The site on SufU, a zinc-dependent sulfurtransferase from Acetobacteraceae, posed a problem of mixed chemistry. Nonpolar side chains and cysteine-bearing loops lay among several arginines, so a partner had to cover an oily surface while accommodating positive charges that are costly to remove from water.

The target sequence was: MAQDDLYRTVVLERARTPRYAGPLAGAQLHGEGSNPLCGDRVKLQAGVDAQGRVTALRHETRGCAICAASADLMAERVAGQDSARISQMHAELVTAVETGIAPEGLGELSVFAPLHRHRSRIRCAMLPWSALIGMLNDDKDR

The starting minibinder, 89 residues long, was: SKQDAFLEFQMYLFDLYDEYEENGGTEEAFREFMRKALEKAPEIDSALLDVVRELLREYSEEKLYQIMQSEEGFDRFQGLTNEIFERLQ

Predicted complex (target, then binder):
């Protein structure tokens, strides 16, 4: 069960000591997502450059360890990426949590692949991504 | 720290929830869930056991079981675990 051990270790580490929590000075985009059944809430702040790349992402997460870890890993992984690549990563993560097979481009996000055996937990991992996609889509509509 | 204890306990409770579901979500599976949760809490932090007992006096085991059996039972259960952190502080 080495994969499940890595999943647990990374989730606890990132929830305990997030690397991308807090406000972002000069943030240009704000977004949020919530699950009213459990009370999980994610707030996002992002910088965007002239080419549409997310230059930095910070989060404020209140909720379960899985949601908090997912938000922190997401913030690390999407820095420097444009919306098309972010959408691709989101789809790849969905595949990983649904099937257990993580595409190589996910990097550390692949630790969530074990969730395919714990389908009720998938919403926790995906909430930050829903908030991010929503924030980026709202920006395009402006 | 109290946050560290809560995070460790919450992840353990999620594992127990999975066992409960894998065992069919029966009353017997729920009793085993409760036994393991109460056993684990003081191993992590004695304050966790006190908080769990306080919550069980308020909600009862029967109501917790009803919640876990309900539609979206995991999400509702997860919400209850967040109360542990609030009281542990």
């Amino acid at each position: 069960m080495a994969q499940d051990d890595l999943y647990r270790t990374v989730v606890l580490e990132r929830a305990r000591t997030p690397r991308y929590a807090g406000p972002l000075a000069g943030a240009q985009l704000h977004g949020e997502g919530s699950n009213p059944l459990c009370g999980d809430r994610v707030k996002l702040q992002a910088g965007v450059d002239a080419q549409g790349r997310v230059t930095a992402l910070r989060h404020e997460t209140r909720g379960c360890a899985i949601c908090a870890a997912s938000a922190d890993l997401m913030a690390e992984r999407v820095a420097g990426q444009d919306s098309a690549r972010i959408s691709q990563m989101h789809a790849e993560l969905v595949t990983a949590v649904e099937t257990g097979i993580a595409p190589e481009g996910l990097g550390e996000l692949s630790v969530f692949a074990p969730l395919h055996r714990h389908r009720s937990r998938i919403r926790c991992a995906m909430l930050p991504w829903s908030a991010l996609i929503g924030m980026l889509n709202d920006d395009k509509d402006r | 720290s109290k946050q560290d204890a809560f995070l460790e306990f919450q992840m353990y409770l999620f594992d127990l929830y999975d066992e409960y579901e894998e065992n069919g979500g029966t009353e017997e599976a729920f009793r085993e869930f409760m036994r393991k949760a109460l056993e684990k809490a003081p191993e992590i932090d004695s304050a966790l056991l006190d908080v769990v007992r306080e919550l069980l006096r308020e909600y009862s085991e029967e109501k917790l079981y009803q919640i876990m059996q309900s539609e979206e039972g995991f999400d509702r259960f997860q919400g209850l675990t967040n109360e542990i952190f609030e009281r542990l502080q």

Binder helix 1 lay against the target's Y7 to R16 stretch, C64 to I66, H118 and R121. Helix 5 and a nearby loop met the target around L37, C38 and R123. Each mutant was made from the best design so far, called the parent, and compared with it. All structures and binding effects described here were inferred by computation, and none was measured.

N82V, in helix 5, came out level with the parent in the prediction and was not kept. The asparagine had hydrogen-bonded to the backbone of target C38, whereas valine rested against target G63. A small nonpolar contact seemed to be a fair exchange for the polar one.

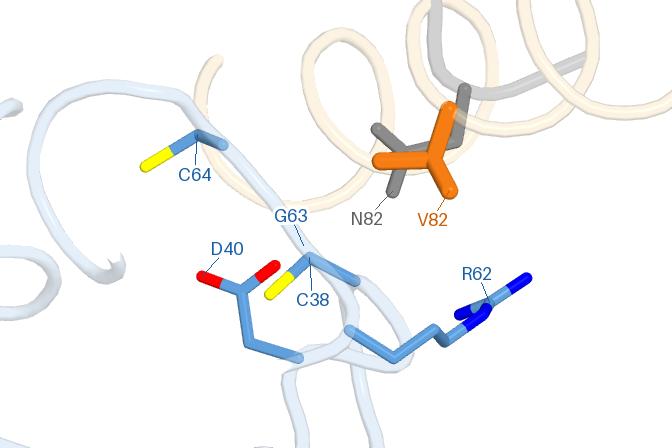
N82V is shown near target C38, R62 and G63, with the old side chain gray, the new one orange and the target residues blue. Each close-up shows one of several predicted models, with close polar atoms joined by dashes; the text follows the consensus of the predictions, so the two can differ.

Q78H, one turn earlier in that helix, also left the prediction about where it was. Histidine reproduced the glutamine's packing against target C38 and C64 and its hydrogen bond to target D40, which probably explained the tie. The parent kept Q78.

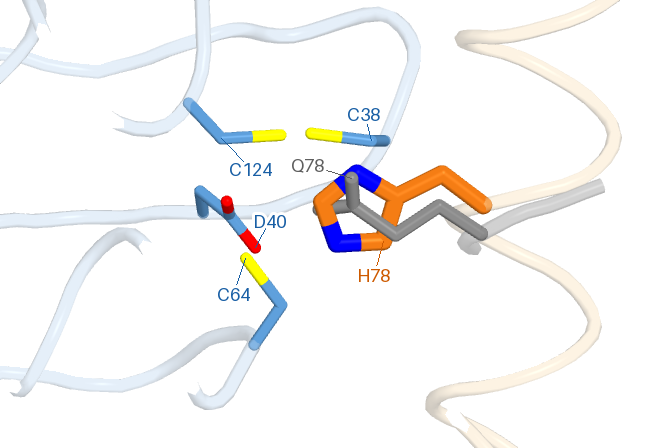
Q78H is shown with target C38, D40, C64 and C124.

D18L, in helix 1, came out behind in the prediction. The aspartate had formed a hydrogen bond with target H118 and a salt bridge with target R121. Leucine could make neither, a plausible reason for the setback, although its own placement was too uncertain to interpret.

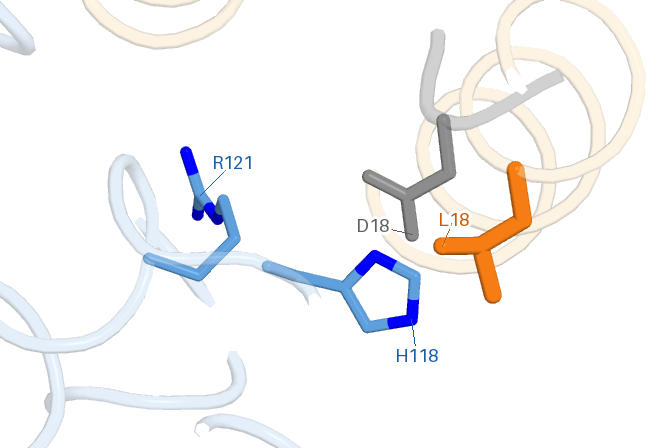
D18L is shown beside target H118 and R121.

The double mutant Q10I/F74R fell behind the parent in the prediction. In helix 1, Q10 had touched target C64 and hydrogen-bonded to the backbone of A65, while isoleucine found no lasting partner. In helix 5, F74 had lain against target S120 and R121, and arginine retained only S120. Binder L7 also shifted from target A15 and R16 to L12. The lost hydrogen bond or the added positive charge might have been responsible, but the two could not be separated.

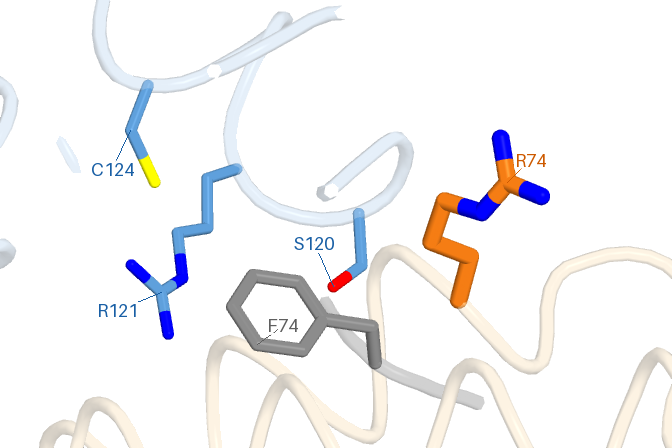
F74R is shown with target S120, R121 and C124.

R76S made no appreciable difference to the prediction and was set aside. Both arginine and serine only grazed target L37 from helix 5, so shortening the side chain apparently gave up little.

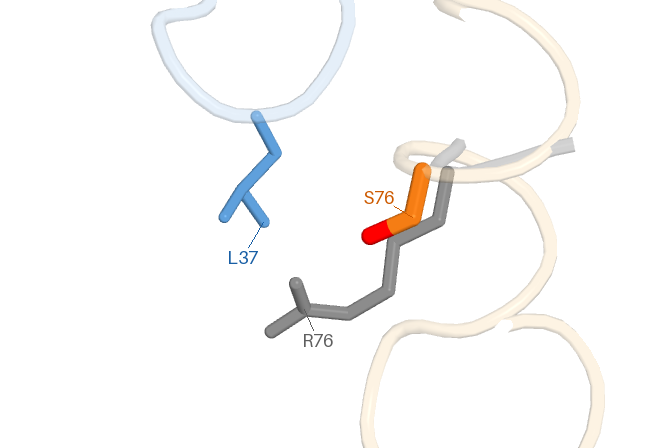
R76S is shown next to target L37.

E72R, in the loop before helix 5, came out ahead in the prediction and became the parent. The glutamate had touched target L37 and formed a salt bridge with target R123. Arginine kept the L37 contact and lay against R123, bringing like charges together. Arginines can stack their flat guanidinium groups, but the contacts did not clearly explain why this should outdo a salt bridge.

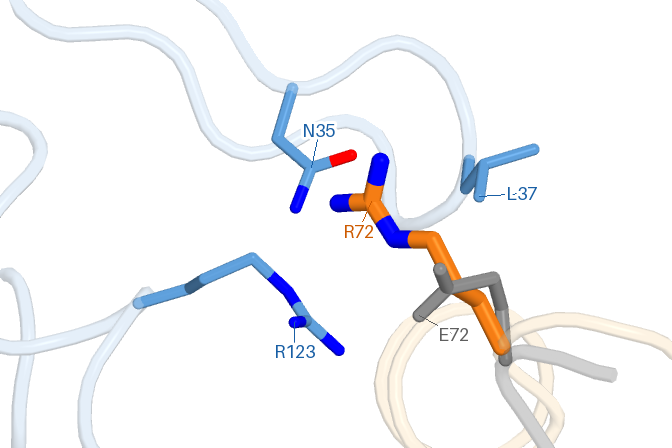
E72R is shown with target N35, L37 and R123.

On this new parent, D75E came out even in the prediction and was not adopted. Like the aspartate, glutamate reached from helix 5 to hydrogen-bond with target N35, touch L37 and pair with R123. The site appeared to tolerate an extra methylene when the carboxylate remained.

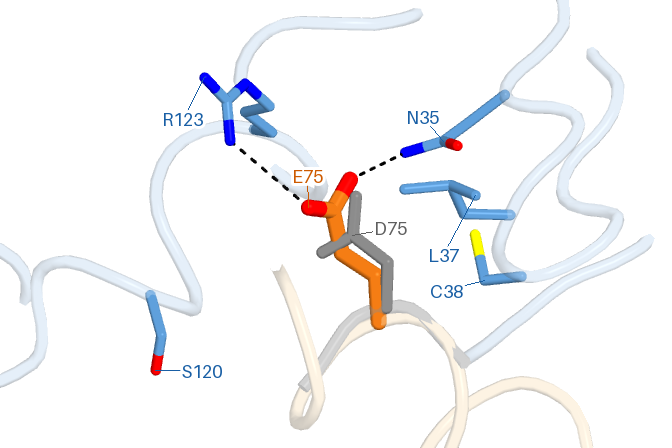
D75E is shown among target N35, L37, C38 and R123.

D75W/R76Y came out behind in the prediction. Both new rings leaned on target L37, and the tryptophan also met target R123, but the hydrogen bond to N35 and the salt bridge to R123 were gone. Binder R72 lost its contact with R123 as well. Aromatic surface seemed a poor replacement for the polar network, though either substitution could have contributed.

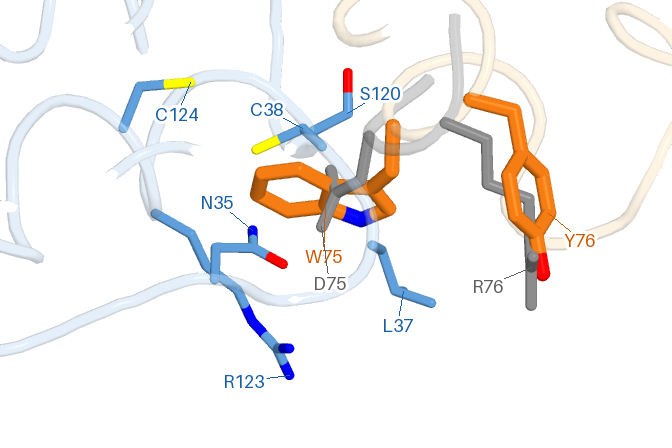
D75W/R76Y is shown with target N35, L37, S120 and R123.

M11F/Q78M finished level in the prediction, leaving the parent unchanged. In helix 1, phenylalanine kept the methionine's contacts with target Y7, V11 and L12 and added R8 and I66. Methionine at binder position 78 gave up the hydrogen bond to target D40 and only brushed C38. Other contacts shifted too, including loss of the bond from binder Q10 to target A65. Gains and losses may have cancelled, or each may have mattered little.

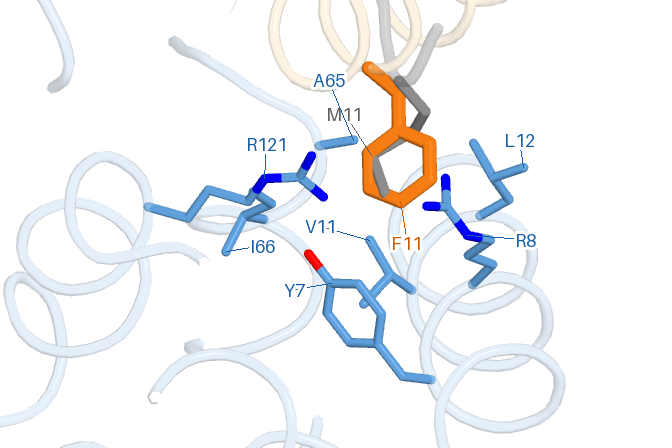
M11F is shown among target Y7, R8, V11, L12 and I66.

D15W, in helix 1, came out far behind in the prediction. The aspartate had bridged two target arginines, R8 and R121, while tryptophan made only glancing contact with R8. A new salt bridge from binder E21 to target R121 did not make up the difference. A compact anion between two cations was probably much better suited to this spot than a large neutral ring.

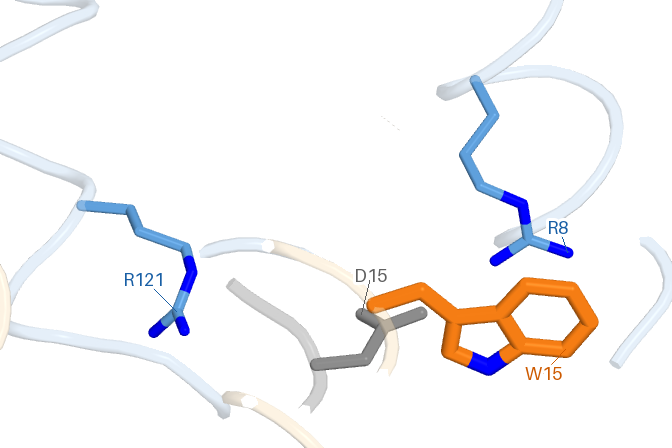
D15W is shown with target R8 and R121.

D4Q/M11N, both in helix 1, also fell far behind in the prediction. D4 had paired with target R16, and M11 had covered target Y7, V11 and L12. Neither replacement could be placed reliably. Removing a charge and putting a short amide against a nonpolar patch were both plausible costs, and their shares remained unknown.

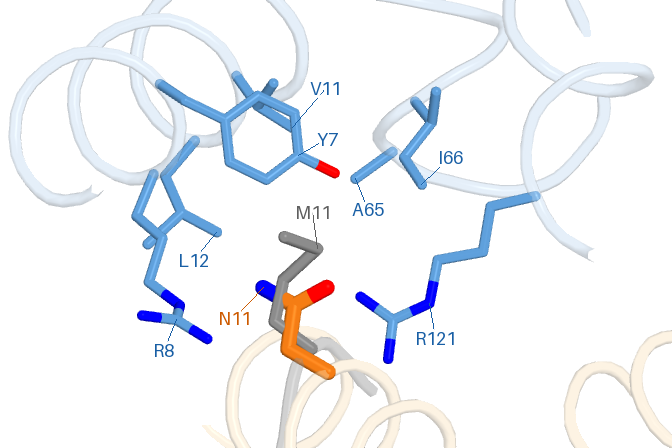
M11N is shown near target Y7, V11, L12 and I66.

R31E, in helix 2, came out level in the prediction and was not retained. Neither side chain held a stable contact with the target, consistent with a position outside the interface where even a charge reversal had little effect.

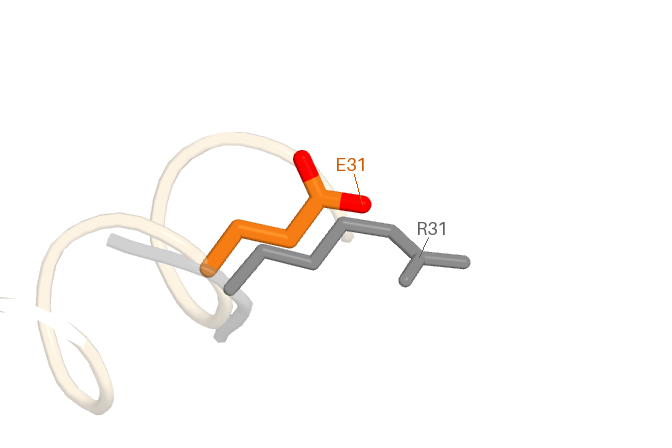
R31E is shown with no target residue close enough to be drawn.

With M11F/D18E, the prediction was again essentially unchanged, and the parent stood. Phenylalanine once more extended the contacts of position 11 to target R8 and I66. Glutamate preserved the hydrogen bond to target H118 and the salt bridge to R121. Set beside D18L, this suggested that the carboxylate at position 18 mattered more than the length of its tether.

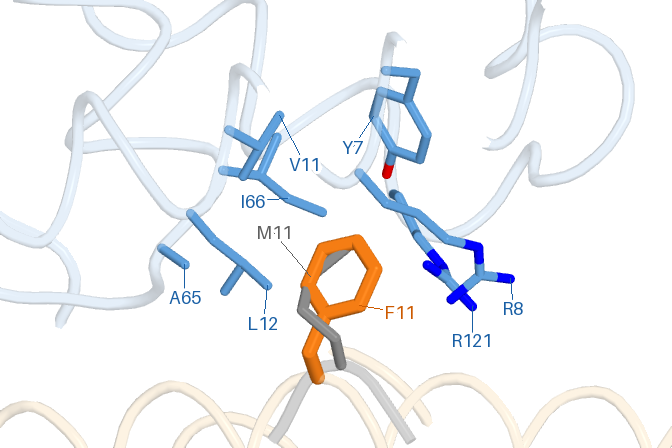
M11F is shown with target Y7, R8, V11, L12 and I66.

Q10A/F74Q came out far behind in the prediction. Alanine lost the glutamine's hold on target C64 and the A65 backbone, and Q74 touched target S120 but no longer R121. New contacts from binder Y17 and D18 to target S120 did not compensate. As with Q10I/F74R, at least one of the original side chains seemed valuable, but the pair did not reveal which.

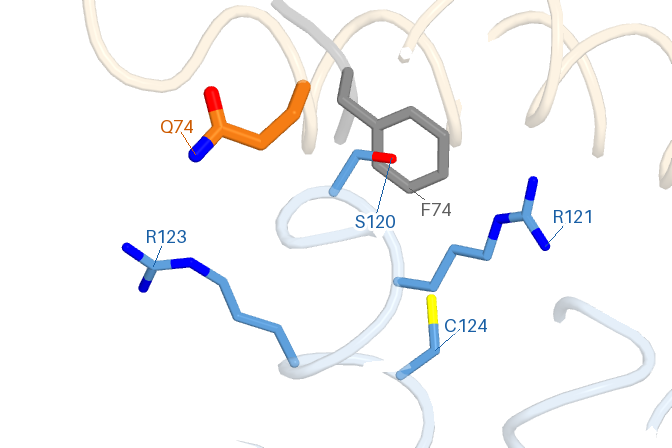
F74Q is shown beside target S120, R121, R123 and C124.

L7Y/Y12D, both in helix 1, came out ahead in the prediction and was carried forward alongside E72R. The new tyrosine covered the same target residues as the leucine: A15, R16 and A65. Binder position 12, previously without a stable partner, gained a salt bridge to target R8. Target R16 also acquired a salt bridge with binder E8 and a backbone hydrogen bond with binder D4. Better charge pairing along this target helix was a reasonable explanation, although the larger ring may also have helped.

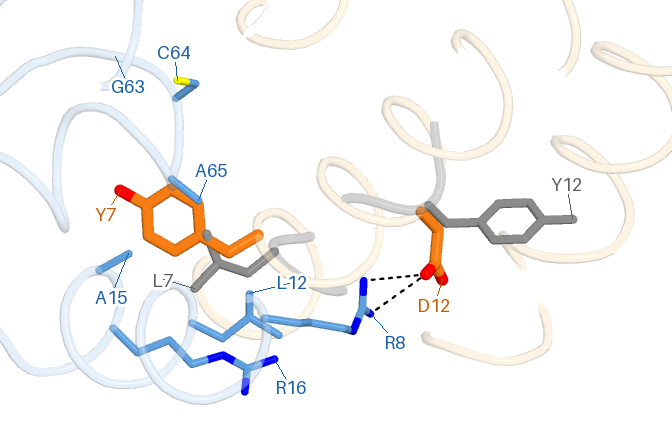
L7Y/Y12D is shown with target R8, A15, R16 and A65.

M11I/F14Y came out on a par with this parent in the prediction and was not kept. Isoleucine retained target L12, A65 and I66, exchanging target Y7 and V11 for R8. One turn along helix 1, tyrosine preserved the phenylalanine's contacts with target I66 and R121, including the backbone hydrogen bond, but lost C64. Binder F74 slipped away from target S120 and R121. The patch appeared to accept more than one arrangement of largely nonpolar side chains.

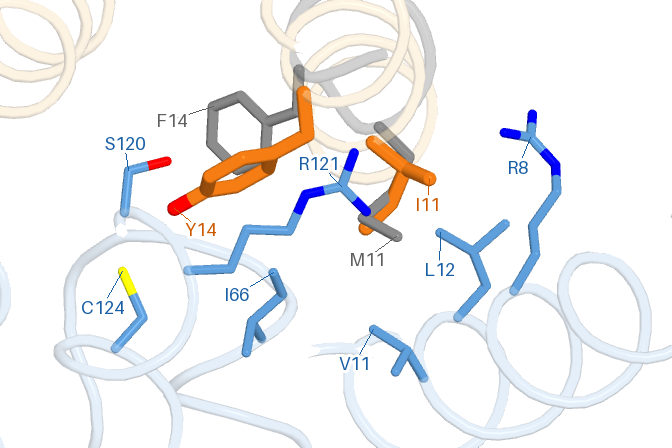
M11I/F14Y is shown among target R8, V11, L12, I66 and R121.

D75L came out behind in the prediction. Leucine lay against target L37 and R123 but could neither hydrogen-bond to N35 nor form the salt bridge, and binder R72 lost its packing against R123. This single substitution supported what the glutamate and tryptophan mutants had suggested: the carboxylate was probably the useful feature of position 75.

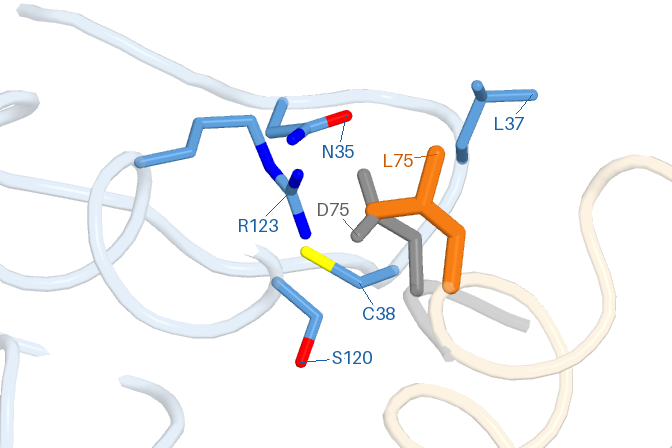
D75L is shown with target N35, L37, C38 and R123.

N82L came out far ahead in the prediction and became the parent. Leucine gave up the hydrogen bond to the backbone of target C38 and settled against target G39 and R62. Binder Q10 gained a hydrogen bond to the backbone of target G63, and binder D75 and R76 gained contacts with target C38 and L37, respectively. Meanwhile, binder F14 left target C64, and binder F74 left target S120 and R121. Valine had brought no gain here, so leucine's longer reach may have mattered more than nonpolar character alone, though the two were tried on different parents.

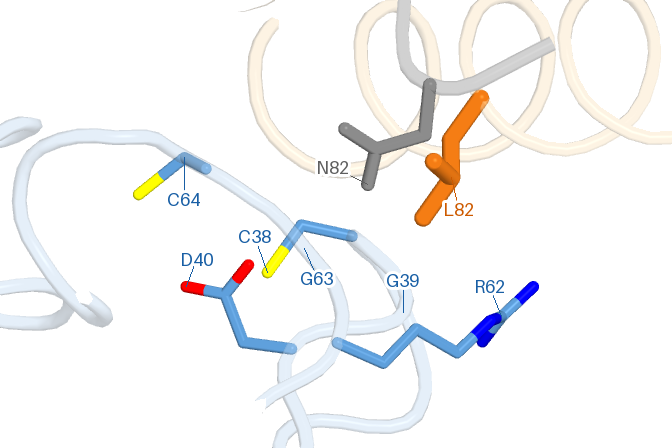
N82L is shown near target C38, G39, R62 and G63.

E83D, at the adjacent position in helix 5, came out level in the prediction and was not adopted. Glutamate had scarcely reached target R62, whereas aspartate formed a salt bridge with it, and binder E86 also came against that arginine. The added contacts did not account for the unchanged outcome.

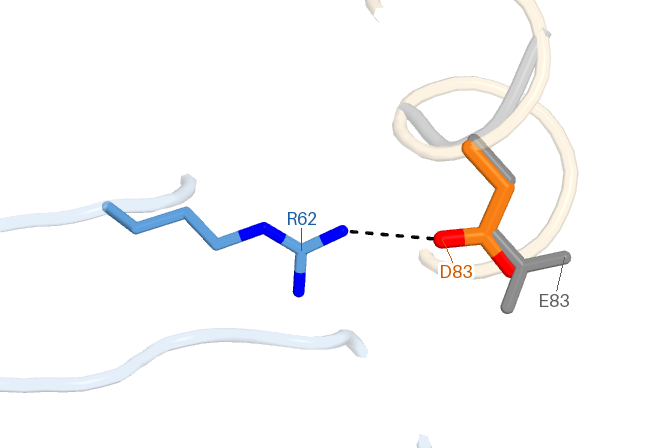
E83D is shown beside target R62.

The best design overall carried L7Y/Y12D/E72R/N82L. It came out far ahead of the starting design in the prediction, and its interface was modelled with confidence.

Its sequence was: SKQDAFYEFQMDLFDLYDEYEENGGTEEAFREFMRKALEKAPEIDSALLDVVRELLREYSEEKLYQIMQSERGFDRFQGLTLEIFERLQ

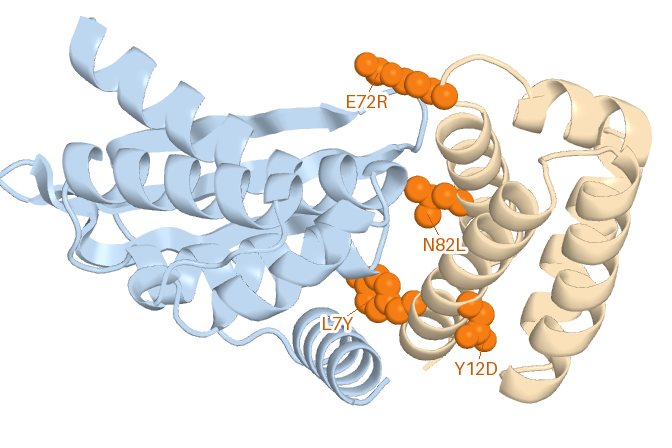
The final complex is shown with the target pale blue, the binder pale orange and the side chains of L7Y/Y12D/E72R/N82L as orange spheres.

The predictions favored a binder that met the target's arginines with well-placed carboxylates: D15 between target R8 and R121, D18 at target H118 and R121, and D75 at target N35 and R123. Glutamate was tolerated at positions 18 and 75. Binder D12, facing target R8, was favored together with binder Y7. Charge pairing was not a complete guide, since arginine was preferred to glutamate at position 72, beside target R123.

For packing, the predictions favored leucine at binder position 82, against target G39 and R62. They accepted methionine, phenylalanine or isoleucine at position 11, over target L12 and I66, and phenylalanine or tyrosine at position 14. Binder Q10 and F74 were best left in place, although they were only changed together, and of the two only Q10 held target contacts in the final model. Positions 31, 76, 78 and 83 tolerated some change without benefit. The substitutions to avoid were large neutral side chains in place of the acids at 15, 18 and 75, and a short polar residue at 11 combined with loss of the acid at 4.